The target is a putative Fis-like DNA-binding protein from Spiribacter: MEDESAPERASVGPIRACVHDTVTAYFQHLDGQASHDLHRMVIEQAEAPLLEVVMRECAGNQTRAAAALGINRGTLRKKLRQYGLED

The starting binder is an antibody Fv with heavy and light chains: VH: QVQLQESGPGLVKPSETLSLTCTVSGGSVSSSDYFWGWIRQPPGKGLEWIGSILLVVFTNYNPSLKSRVTISVDTSKNQFSLKMNSMTAADTAVYYCARARRPGDRGLFLVGLAYLDYWGQGTLVTVSS VL: QSALTQPPSVSGAPGQRVAISCTGSSANIGRRNNVHWYQQLPRTAPKLLIYGNSKRASGVPDRFSGSQSGTSASLVITGLQPEDEADYFCQSNERVTDPVVFGTGTKVTVL

Co-folded model of the target and the binder:
């Protein structure tokens, strides 16, 4: 017989909590309106800083950054252009 | 034709919190097309961007002010607000609210290319005992 | 915070041409369509004058024009009028995640 007293649930990781709380607050403030841009907005808010930091840590080396991100180098270059991070 | 009007106290004591509200008419603060921003100008000096808010919840702040600034939206009153903690004499300025236009029809939901197409009249906030 | 650099003042007689420079970097002014200009008449709020380097805002006379080359931008006023006496600010944005940055401001005096 195994008795486990669950501690107060620890917060989920910071990225998951941020997205959950932000989107929850968005719908609470939406006042009955729907937005058709929510997916793109949330993804761009996360993806831009991800690319910026990884590129800085890789000293601008796109081959190393693409490997670290787990994406194709051509895909990385397209995203960098989209976000204005090409320098 | 969008109009913006600042309201709030003209005098704030040192170390206290400034609270300003911008009332928007002729448009919606929850529109996905616009950021809603705060800018300040010390008397006789230049303009300093404080921060902006998009879609009620997506804030972007001037890094030098970020630790003391909160921008929020009240959709029921069609208003957005600025709170700035720990005011000092250096914070004495005219405070403006403004609408920032998102560039292009397929532009990013970031402040990247935004420009300020409508401004409020401004309200002087003096920090003194 | 770094600001975009503008001359503190320029002057001209009525009818003359004045130019106001705005100097930044490849990360802000050197990006596509990323320079905007505001006119601030005495004791008034700023007003959008030029956006996207060179496009005039609604109601702005065609004697106002903007341009961008390299890491600098320029606002030109031709046919200078007494009512053009004002402060002028350029604005750009650093990268997509960085803050809005204003220029240091230029006072235009009409002699």
């Amino acid at each position: 017989m195994e008795d486990e007293s669950a501690p107060e649930r620890a917060s989920v990781g910071p990225i998951r909590a941020c997205v959950h709380d932000t989107v929850t607050a968005y719908f609470q403030h939406l006042d009955g309106q729907a937005s058709h841009d929510l997916h793109r907005m949330v993804i761009e808010q996360a993806e831009a800083p991800l690319l910026e930091v990884v590129m800085r840590e890789c000293a601008g080396n796109q081959t190393r950054a693409a490997a670290a991100l787990g994406i194709n180098r051509g895909t990385l270059r397209k995203k960098l252009r989209q976000y204005g991070l090409e320098d | 034709q969008v109009q913006l009007q600042e309201s709030g106290p003209g005098l704030v004591k040192p170390s206290e919190t400034l609270s300003l509200t911008c009332t928007v008419s002729g448009g919606s603060v929850s529109s996905s097309d616009y950021f809603w921003g705060w800018i300040r100008q010390p008397p006789g000096k230049g303009l300093e961007w404080i921060g902006s808010i998009l879609l009620v919840v997506f804030t972007n702040y001037n890094p030098s002010l970020k630790s003391r600034v909160t921008i929020s939206v009240d959709t029921s009153k069609n208003q957005f607000s600025l709170k700035m903690n720990s005011m000092t004499a250096a914070d004495t300025a005219v405070y403006y609210c403004a609408r920032a236009r998102r560039p292009g029809d397929r532009g990013l939901f970031l402040v990247g290319l935004a420009y300020l197409d409508y401004w409020g009249q401004g309200t002087l906030v003096t920090v003194s005992s | 915070q770094s600001a975009l650099t503008q001359p503190p003042s320029v002057s001209g007689a009525p009818g003359q041409r004045v130019a106001i420079s705005c100097t930044g970097s490849s990360a802000n002014i050197g990006r596509r369509n990323n320079v905007h200009w505001y006119q601030q008449l005495p004791r008034t709020a700023p007003k959008l004058l030029i956006y996207g380097n060179s496009k005039r805002a609604s109601g702005v006379p065609d004697r106002f024009s903007g341009s961008q080359s390299g890491t600098s931008a320029s606002l030109v006023i031709t046919g200078l009028q007494p009512e053009d006496e004002a402060d002028y600010f350029c604005q750009s944005n650093e990268r997509v995640t960085d803050p809005v940055v204003f220029g240091t401001g230029t006072k235009v005096t009409v002699l």

Numbering runs sequentially along each chain. The site spans the target's helical residues Thr22 to His29 and Arg40 to Glu52, along with Asp37 and the end of the chain around Tyr83. Heavy CDR-H2 lies against target Tyr26 and Met41, CDR-H3 reaches from Arg40 to Tyr83, and light CDR-L3 meets Glu52 and the tail.

All structures and substitution effects here are computed, not measured. The working design is the best so far, initially the starting binder.

## Variant 1: heavy 110

What does isoleucine do in place of heavy Leu110, which grazes target Gln45, Ala48 and Tyr83?

Prediction: Computed binding holds level, so leucine stays. Isoleucine only brushes target Gln82 and Tyr83, and such slight contact may make branching unimportant.

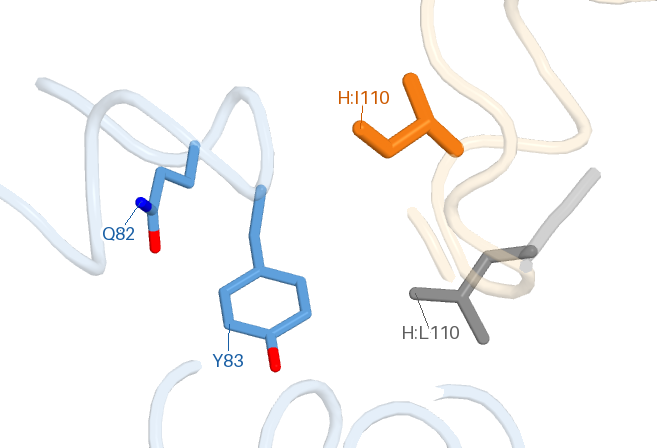
Isoleucine (orange) replaces heavy Leu110 (gray) near target Gln82 and Tyr83 (blue), with the old binder laid onto the new pose. Only one of the repeated predictions is pictured each time, with dashes for its possible hydrogen bonds; the description keeps to bonds found in a majority of the models.

## Variant 2: heavy 102

Heavy Arg102 sits near another positive charge, target Arg40. What happens with glutamine in its place?

Prediction: The modelled interaction is about the same, and arginine remains. Glutamine cannot be placed reliably, but removing the possible repulsion brings no evident benefit.

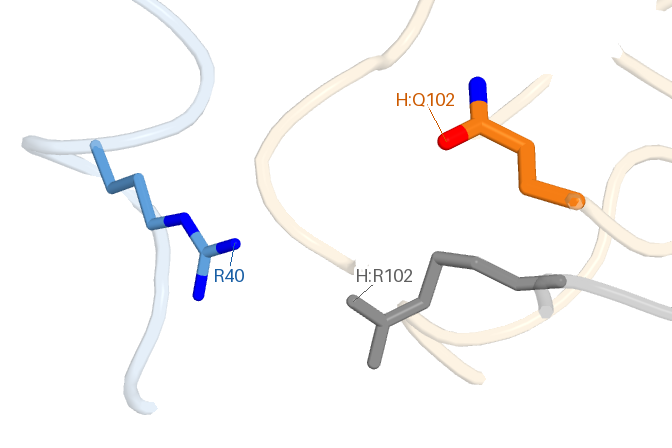
Glutamine replaces heavy Arg102, shown with target Arg40.

## Variant 3: heavy 108

How does isoleucine fare in place of heavy Leu108, which rests against target Tyr83?

Prediction: Predicted binding is essentially unchanged, so the substitution is dropped. Isoleucine also meets Tyr83, whose ring seems to accept either hydrophobic shape.

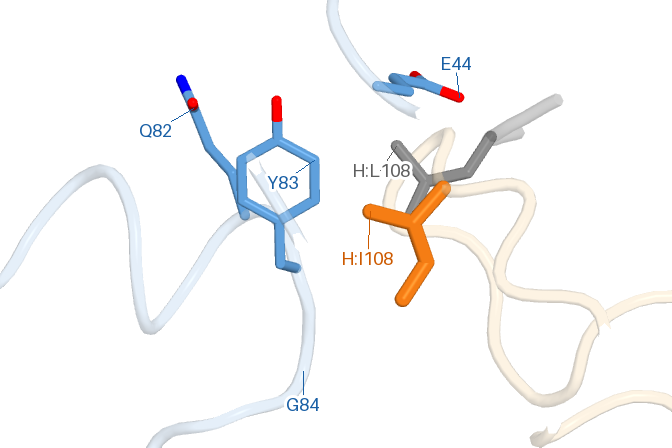
Isoleucine replaces heavy Leu108, with target Glu44, Gln82, Tyr83 and Gly84.

## Variant 4: heavy 56

Heavy Val56 touches target His29. What follows from serine in its place?

Prediction: Computed binding barely moves, and valine stays. Serine still reaches His29, suggesting that this contact need not be hydrophobic.

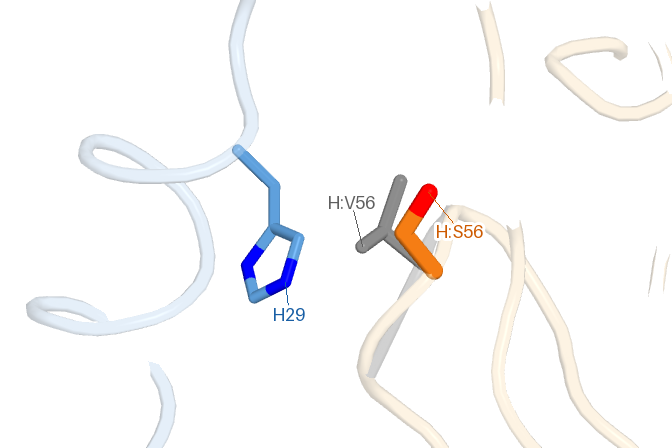
Serine replaces heavy Val56 beside target His29.

## Variant 5: heavy 108

What about proline in place of heavy Leu108, against target Tyr83?

Prediction: The modelled interaction gets stronger, and proline enters the working design. It keeps the Tyr83 contact, while the heavy Arg106 backbone gains a hydrogen bond to target Arg40 and light Arg31 pairs with target Asp87. Since isoleucine makes no difference, proline's restricted backbone may be holding CDR-H3 in a favorable shape.

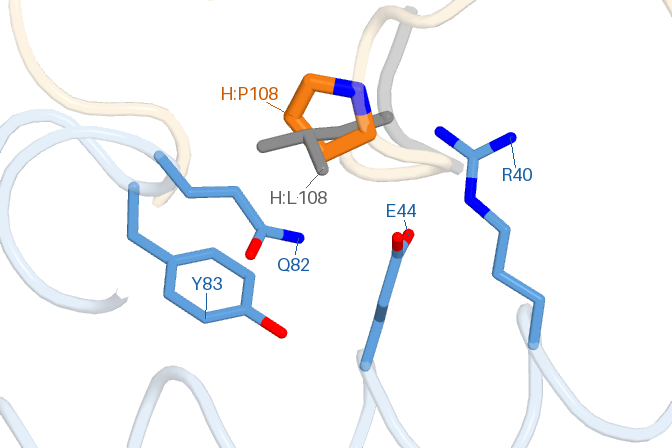
Proline replaces heavy Leu108, with target Arg40, Glu44, Gln82 and Tyr83.

## Variant 6: heavy 55

Heavy Leu55 lies against target Tyr26 and Met41. What does alanine do in its place?

Prediction: Predicted binding is stronger, so alanine is carried forward. It touches both residues, and heavy Phe58 regains a contact with Met41 that was lost in variant 5. The smaller side chain may let CDR-H2 settle more snugly.

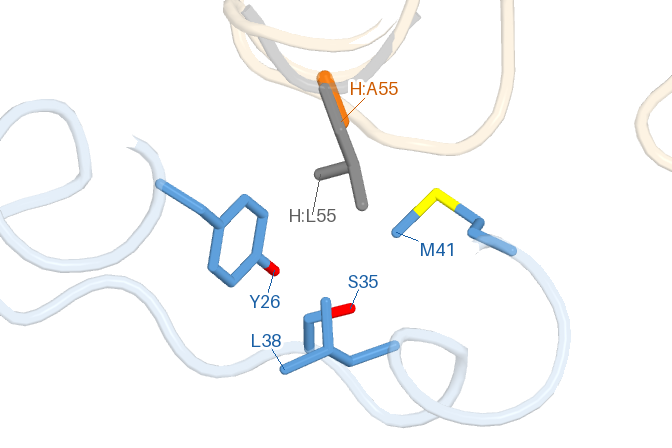
Alanine replaces heavy Leu55, with target Tyr26, Ser35, Leu38 and Met41.

## Variant 7: heavy 55

How does aspartate compare in place of heavy Ala55, next to target Tyr26 and Met41?

Prediction: Computed binding goes down, and alanine stays. Both contacts persist and the light chain adds others, but a carboxylate probably sheds water here without finding a compensating partner.

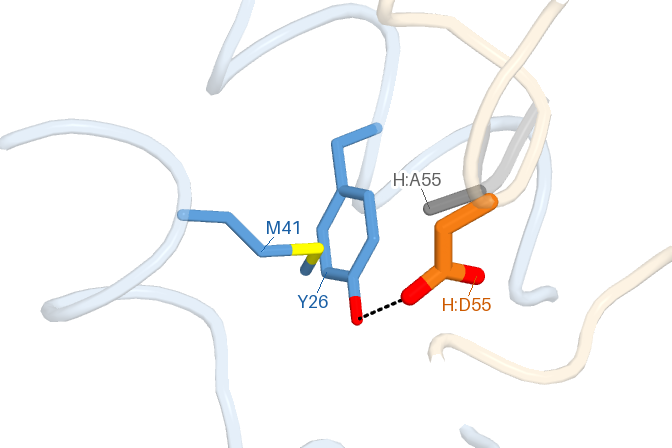
Aspartate replaces heavy Ala55 beside target Tyr26 and Met41.

## Variant 8: heavy 56 and light 32

Heavy Val56 touches target His29, and light Arg32 touches target Gly84. What happens with leucine in place of Val56 and glutamine in place of Arg32?

Prediction: Predicted binding is much as before, and neither is kept. Leucine adds target Leu30, while glutamine hydrogen-bonds to the backbone of target Arg81 and Gln82. Heavy Leu110 loses target Tyr83, so gains and losses may cancel.

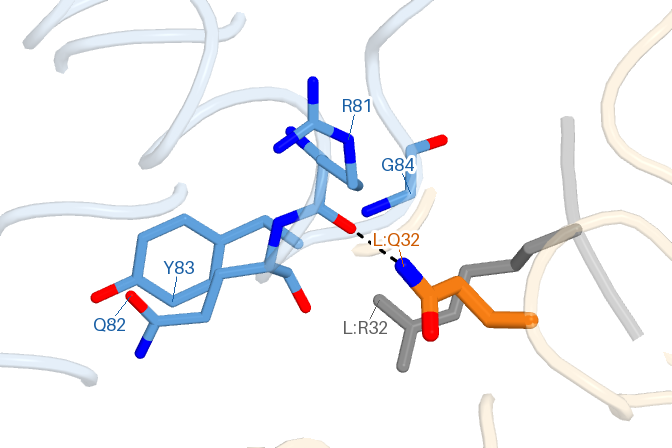
Glutamine replaces light Arg32, with target Arg81, Gln82, Tyr83 and Gly84.

## Variant 9: heavy 109

Heavy Phe109 nestles against target Asp37, Arg40 and Met41, its backbone hydrogen-bonding to Glu44 and Gln45. What does lysine do in its place?

Prediction: The modelled interaction gets far weaker, so phenylalanine remains. Lysine retains only the Glu44 bond, and the backbones of heavy Arg106 and Gly107 lose target Arg40. The aromatic ring probably anchors the loop as a flexible, charged chain cannot.

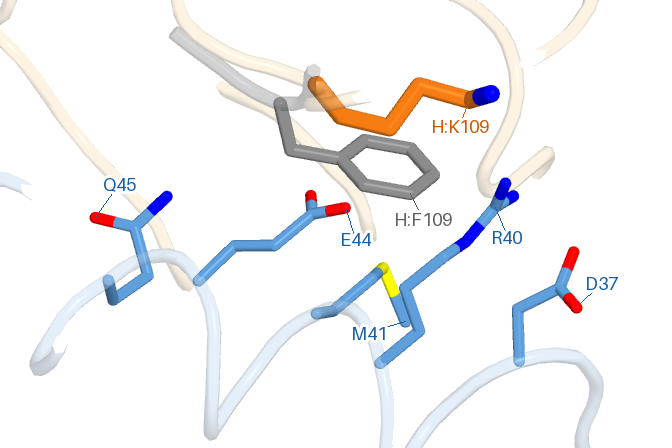
Lysine replaces heavy Phe109, with target Asp37, Arg40, Met41, Glu44 and Gln45.

## Variant 10: heavy 54

What comes of proline in place of heavy Leu54, which contacts target Met41?

Prediction: Computed binding goes down sharply, and leucine stays. The variant's placement is too uncertain for contacts to explain this. Proline might distort CDR-H2 or leave Met41 less covered.

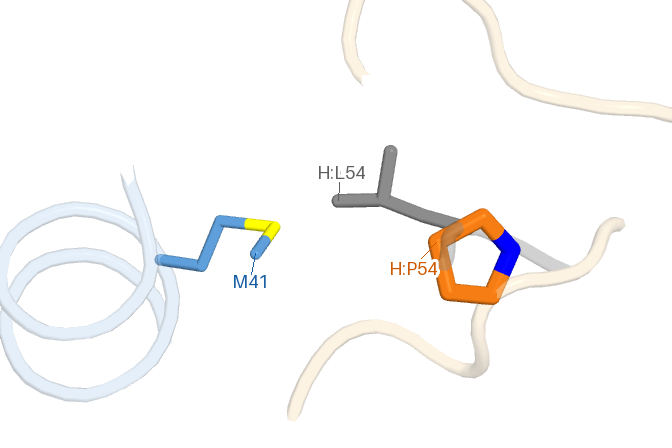
Proline replaces heavy Leu54 near target Met41, with the variant laid onto the earlier design's pose.

## Variant 11: heavy 107 and 116

Heavy Gly107 bonds to target Arg40 through its backbone, while heavy Leu116 has no consistent target contact. What happens with valine in place of Gly107 and phenylalanine in place of Leu116?

Prediction: Predicted binding is stronger, and both join the working design. Valine keeps the bond and phenylalanine stays off the interface. Heavy Asp105 takes over from Arg106 in bonding to target Arg40, heavy Pro108 adds target Gln82, and light Val96 adds target Ala48. The loop may be better organized, but neither substitution can be credited alone.

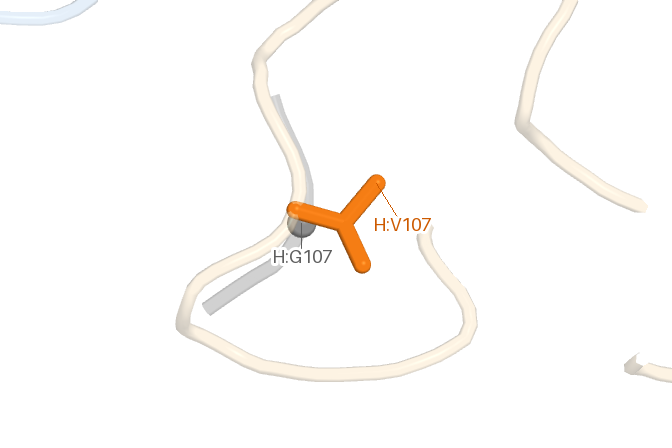
Valine replaces heavy Gly107, with no target residue close enough to draw.

## Variant 12: light 95

Light Arg95 now forms a salt bridge with target Glu52, close to the positive Arg56. How does tyrosine fare in its place?

Prediction: The modelled interaction gets much weaker, so arginine is retained. Tyrosine leaves Glu52 and rests on target Leu85. The lost charge pair could matter, or the bulky ring may fit poorly.

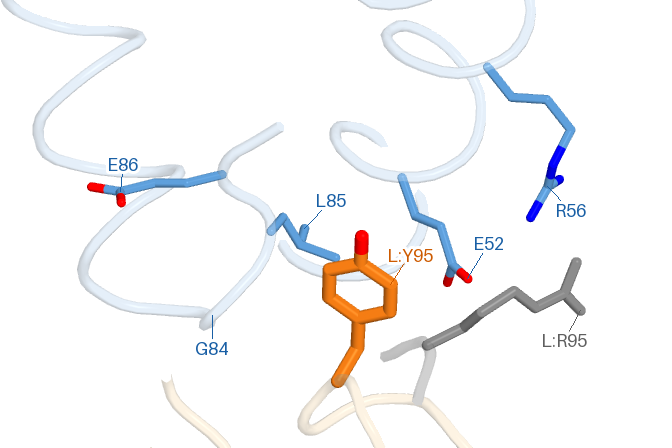
Tyrosine replaces light Arg95, with target Glu52, Arg56, Gly84, Leu85 and Glu86.

## Variant 13: heavy 108

What does arginine do in place of heavy Pro108, which sits against target Gln82 and Tyr83?

Prediction: Predicted binding is far weaker, and proline stays. Arginine turns toward target Asp37, making a salt bridge but approaching the positive Arg40. Heavy Val107 trades its Arg40 bond for Gln82 and Tyr83, suggesting a costly loop rearrangement.

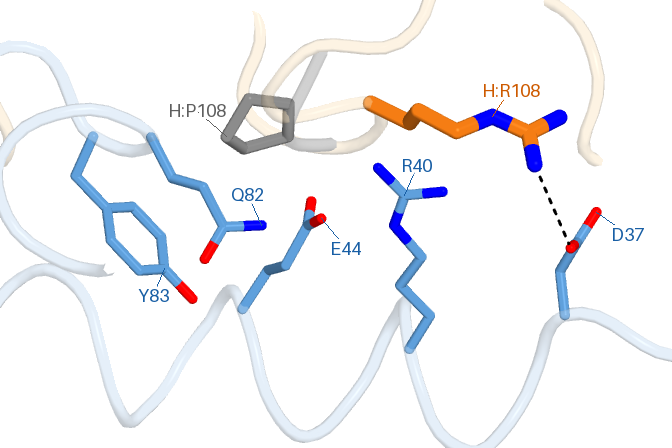
Arginine replaces heavy Pro108, with target Asp37, Arg40, Glu44, Gln82 and Tyr83.

## Variant 14: heavy 32 and 105

Heavy Ser32 touches target Met41, and the heavy Asp105 backbone bonds to target Arg40. What follows from lysine in place of Ser32 and tyrosine in place of Asp105?

Prediction: Computed binding goes down, so both are discarded. The earlier contacts survive, and lysine even adds a salt bridge to target Asp37. These contacts do not explain the decline, and either substitution could be responsible.

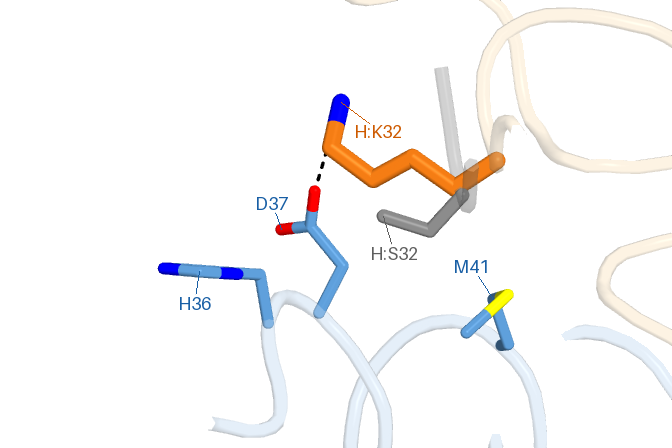
Lysine replaces heavy Ser32, with target His36, Asp37 and Met41.

## Variant 15: light 95

How does asparagine compare in place of light Arg95, which pairs with target Glu52 near Arg56?

Prediction: The modelled interaction holds steady, and arginine stays. Asparagine touches Glu52 with neither the salt bridge nor the repulsion from Arg56. The charge therefore seems dispensable, which points to shape or the lost Glu52 contact as tyrosine's problem.

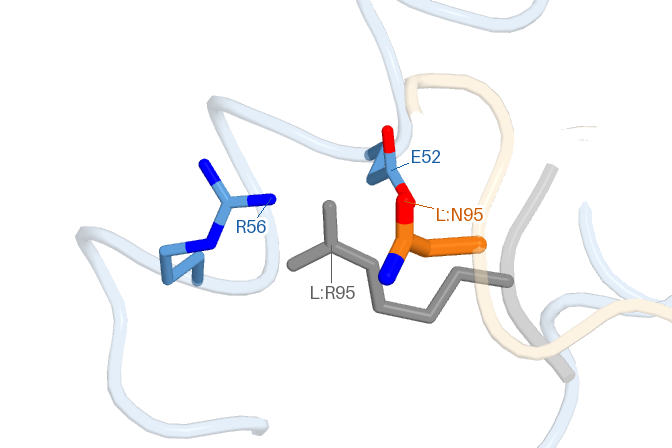
Asparagine replaces light Arg95, with target Glu52 and Arg56.

## Variant 16: heavy 108

What happens with serine in place of heavy Pro108, against target Gln82 and Tyr83?

Prediction: Predicted binding is weaker, so proline remains. Serine keeps only Tyr83, and heavy Phe109 loses its backbone bond to target Gln45. This again suggests that proline steadies the loop.

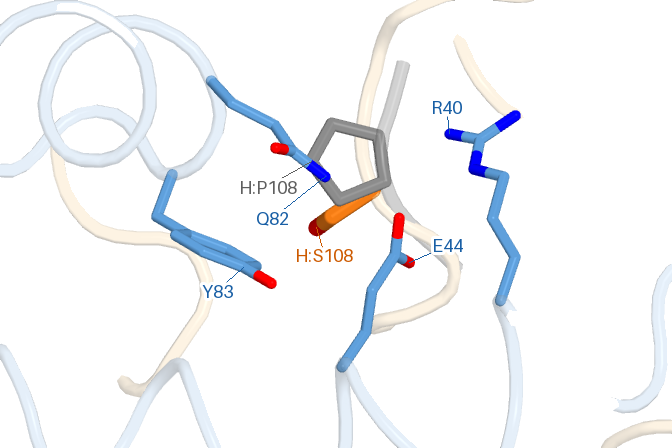
Serine replaces heavy Pro108, with target Arg40, Glu44, Gln82 and Tyr83.

## The resulting design

The best design is variant 11, carrying heavy Ala55, Val107, Pro108 and Phe116: VH: QVQLQESGPGLVKPSETLSLTCTVSGGSVSSSDYFWGWIRQPPGKGLEWIGSILAVVFTNYNPSLKSRVTISVDTSKNQFSLKMNSMTAADTAVYYCARARRPGDRVPFLVGLAYFDYWGQGTLVTVSS VL: QSALTQPPSVSGAPGQRVAISCTGSSANIGRRNNVHWYQQLPRTAPKLLIYGNSKRASGVPDRFSGSQSGTSASLVITGLQPEDEADYFCQSNERVTDPVVFGTGTKVTVL

Its predicted binding is far stronger than the starting binder's, with moderate confidence in the modelled interface.

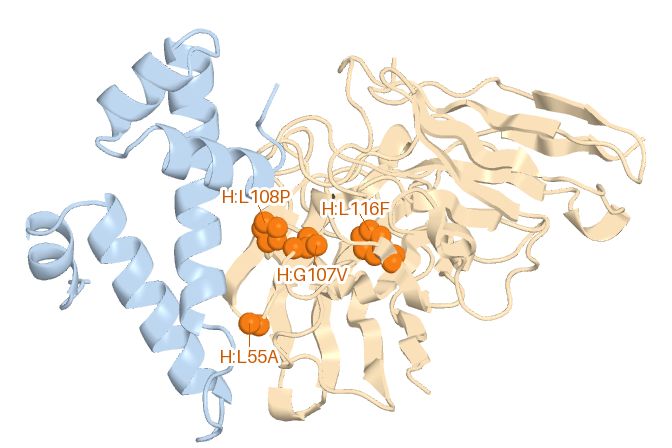
The final complex shows the target in pale blue, the binder in pale orange and the changed side chains as orange spheres.

## What the target favors

The predictions favor nonpolar cover around target Tyr26 and Met41: an aromatic ring at heavy 109, leucine at heavy 54 and a small, uncharged side chain at heavy 55. Heavy Val57 and Phe58 extend this patch, though neither is varied. The predictions also favor proline at heavy 108 against target Gln82 and Tyr83, in a loop whose backbone bonds to target Arg40, Glu44 and Gln45. Heavy Val107 and Phe116 are supported as a pair.

Heavy 56, 102 and 110 tolerate the substitutions tried, and light 95 accepts arginine or asparagine beside target Glu52. The predictions disfavor aspartate at heavy 55, proline at heavy 54, arginine or serine at heavy 108, lysine at heavy 109 and tyrosine at light 95. Both variants that add a salt bridge to target Asp37 have weaker predicted binding, so loop shape and close nonpolar fit appear to be better guides than extra charge pairs.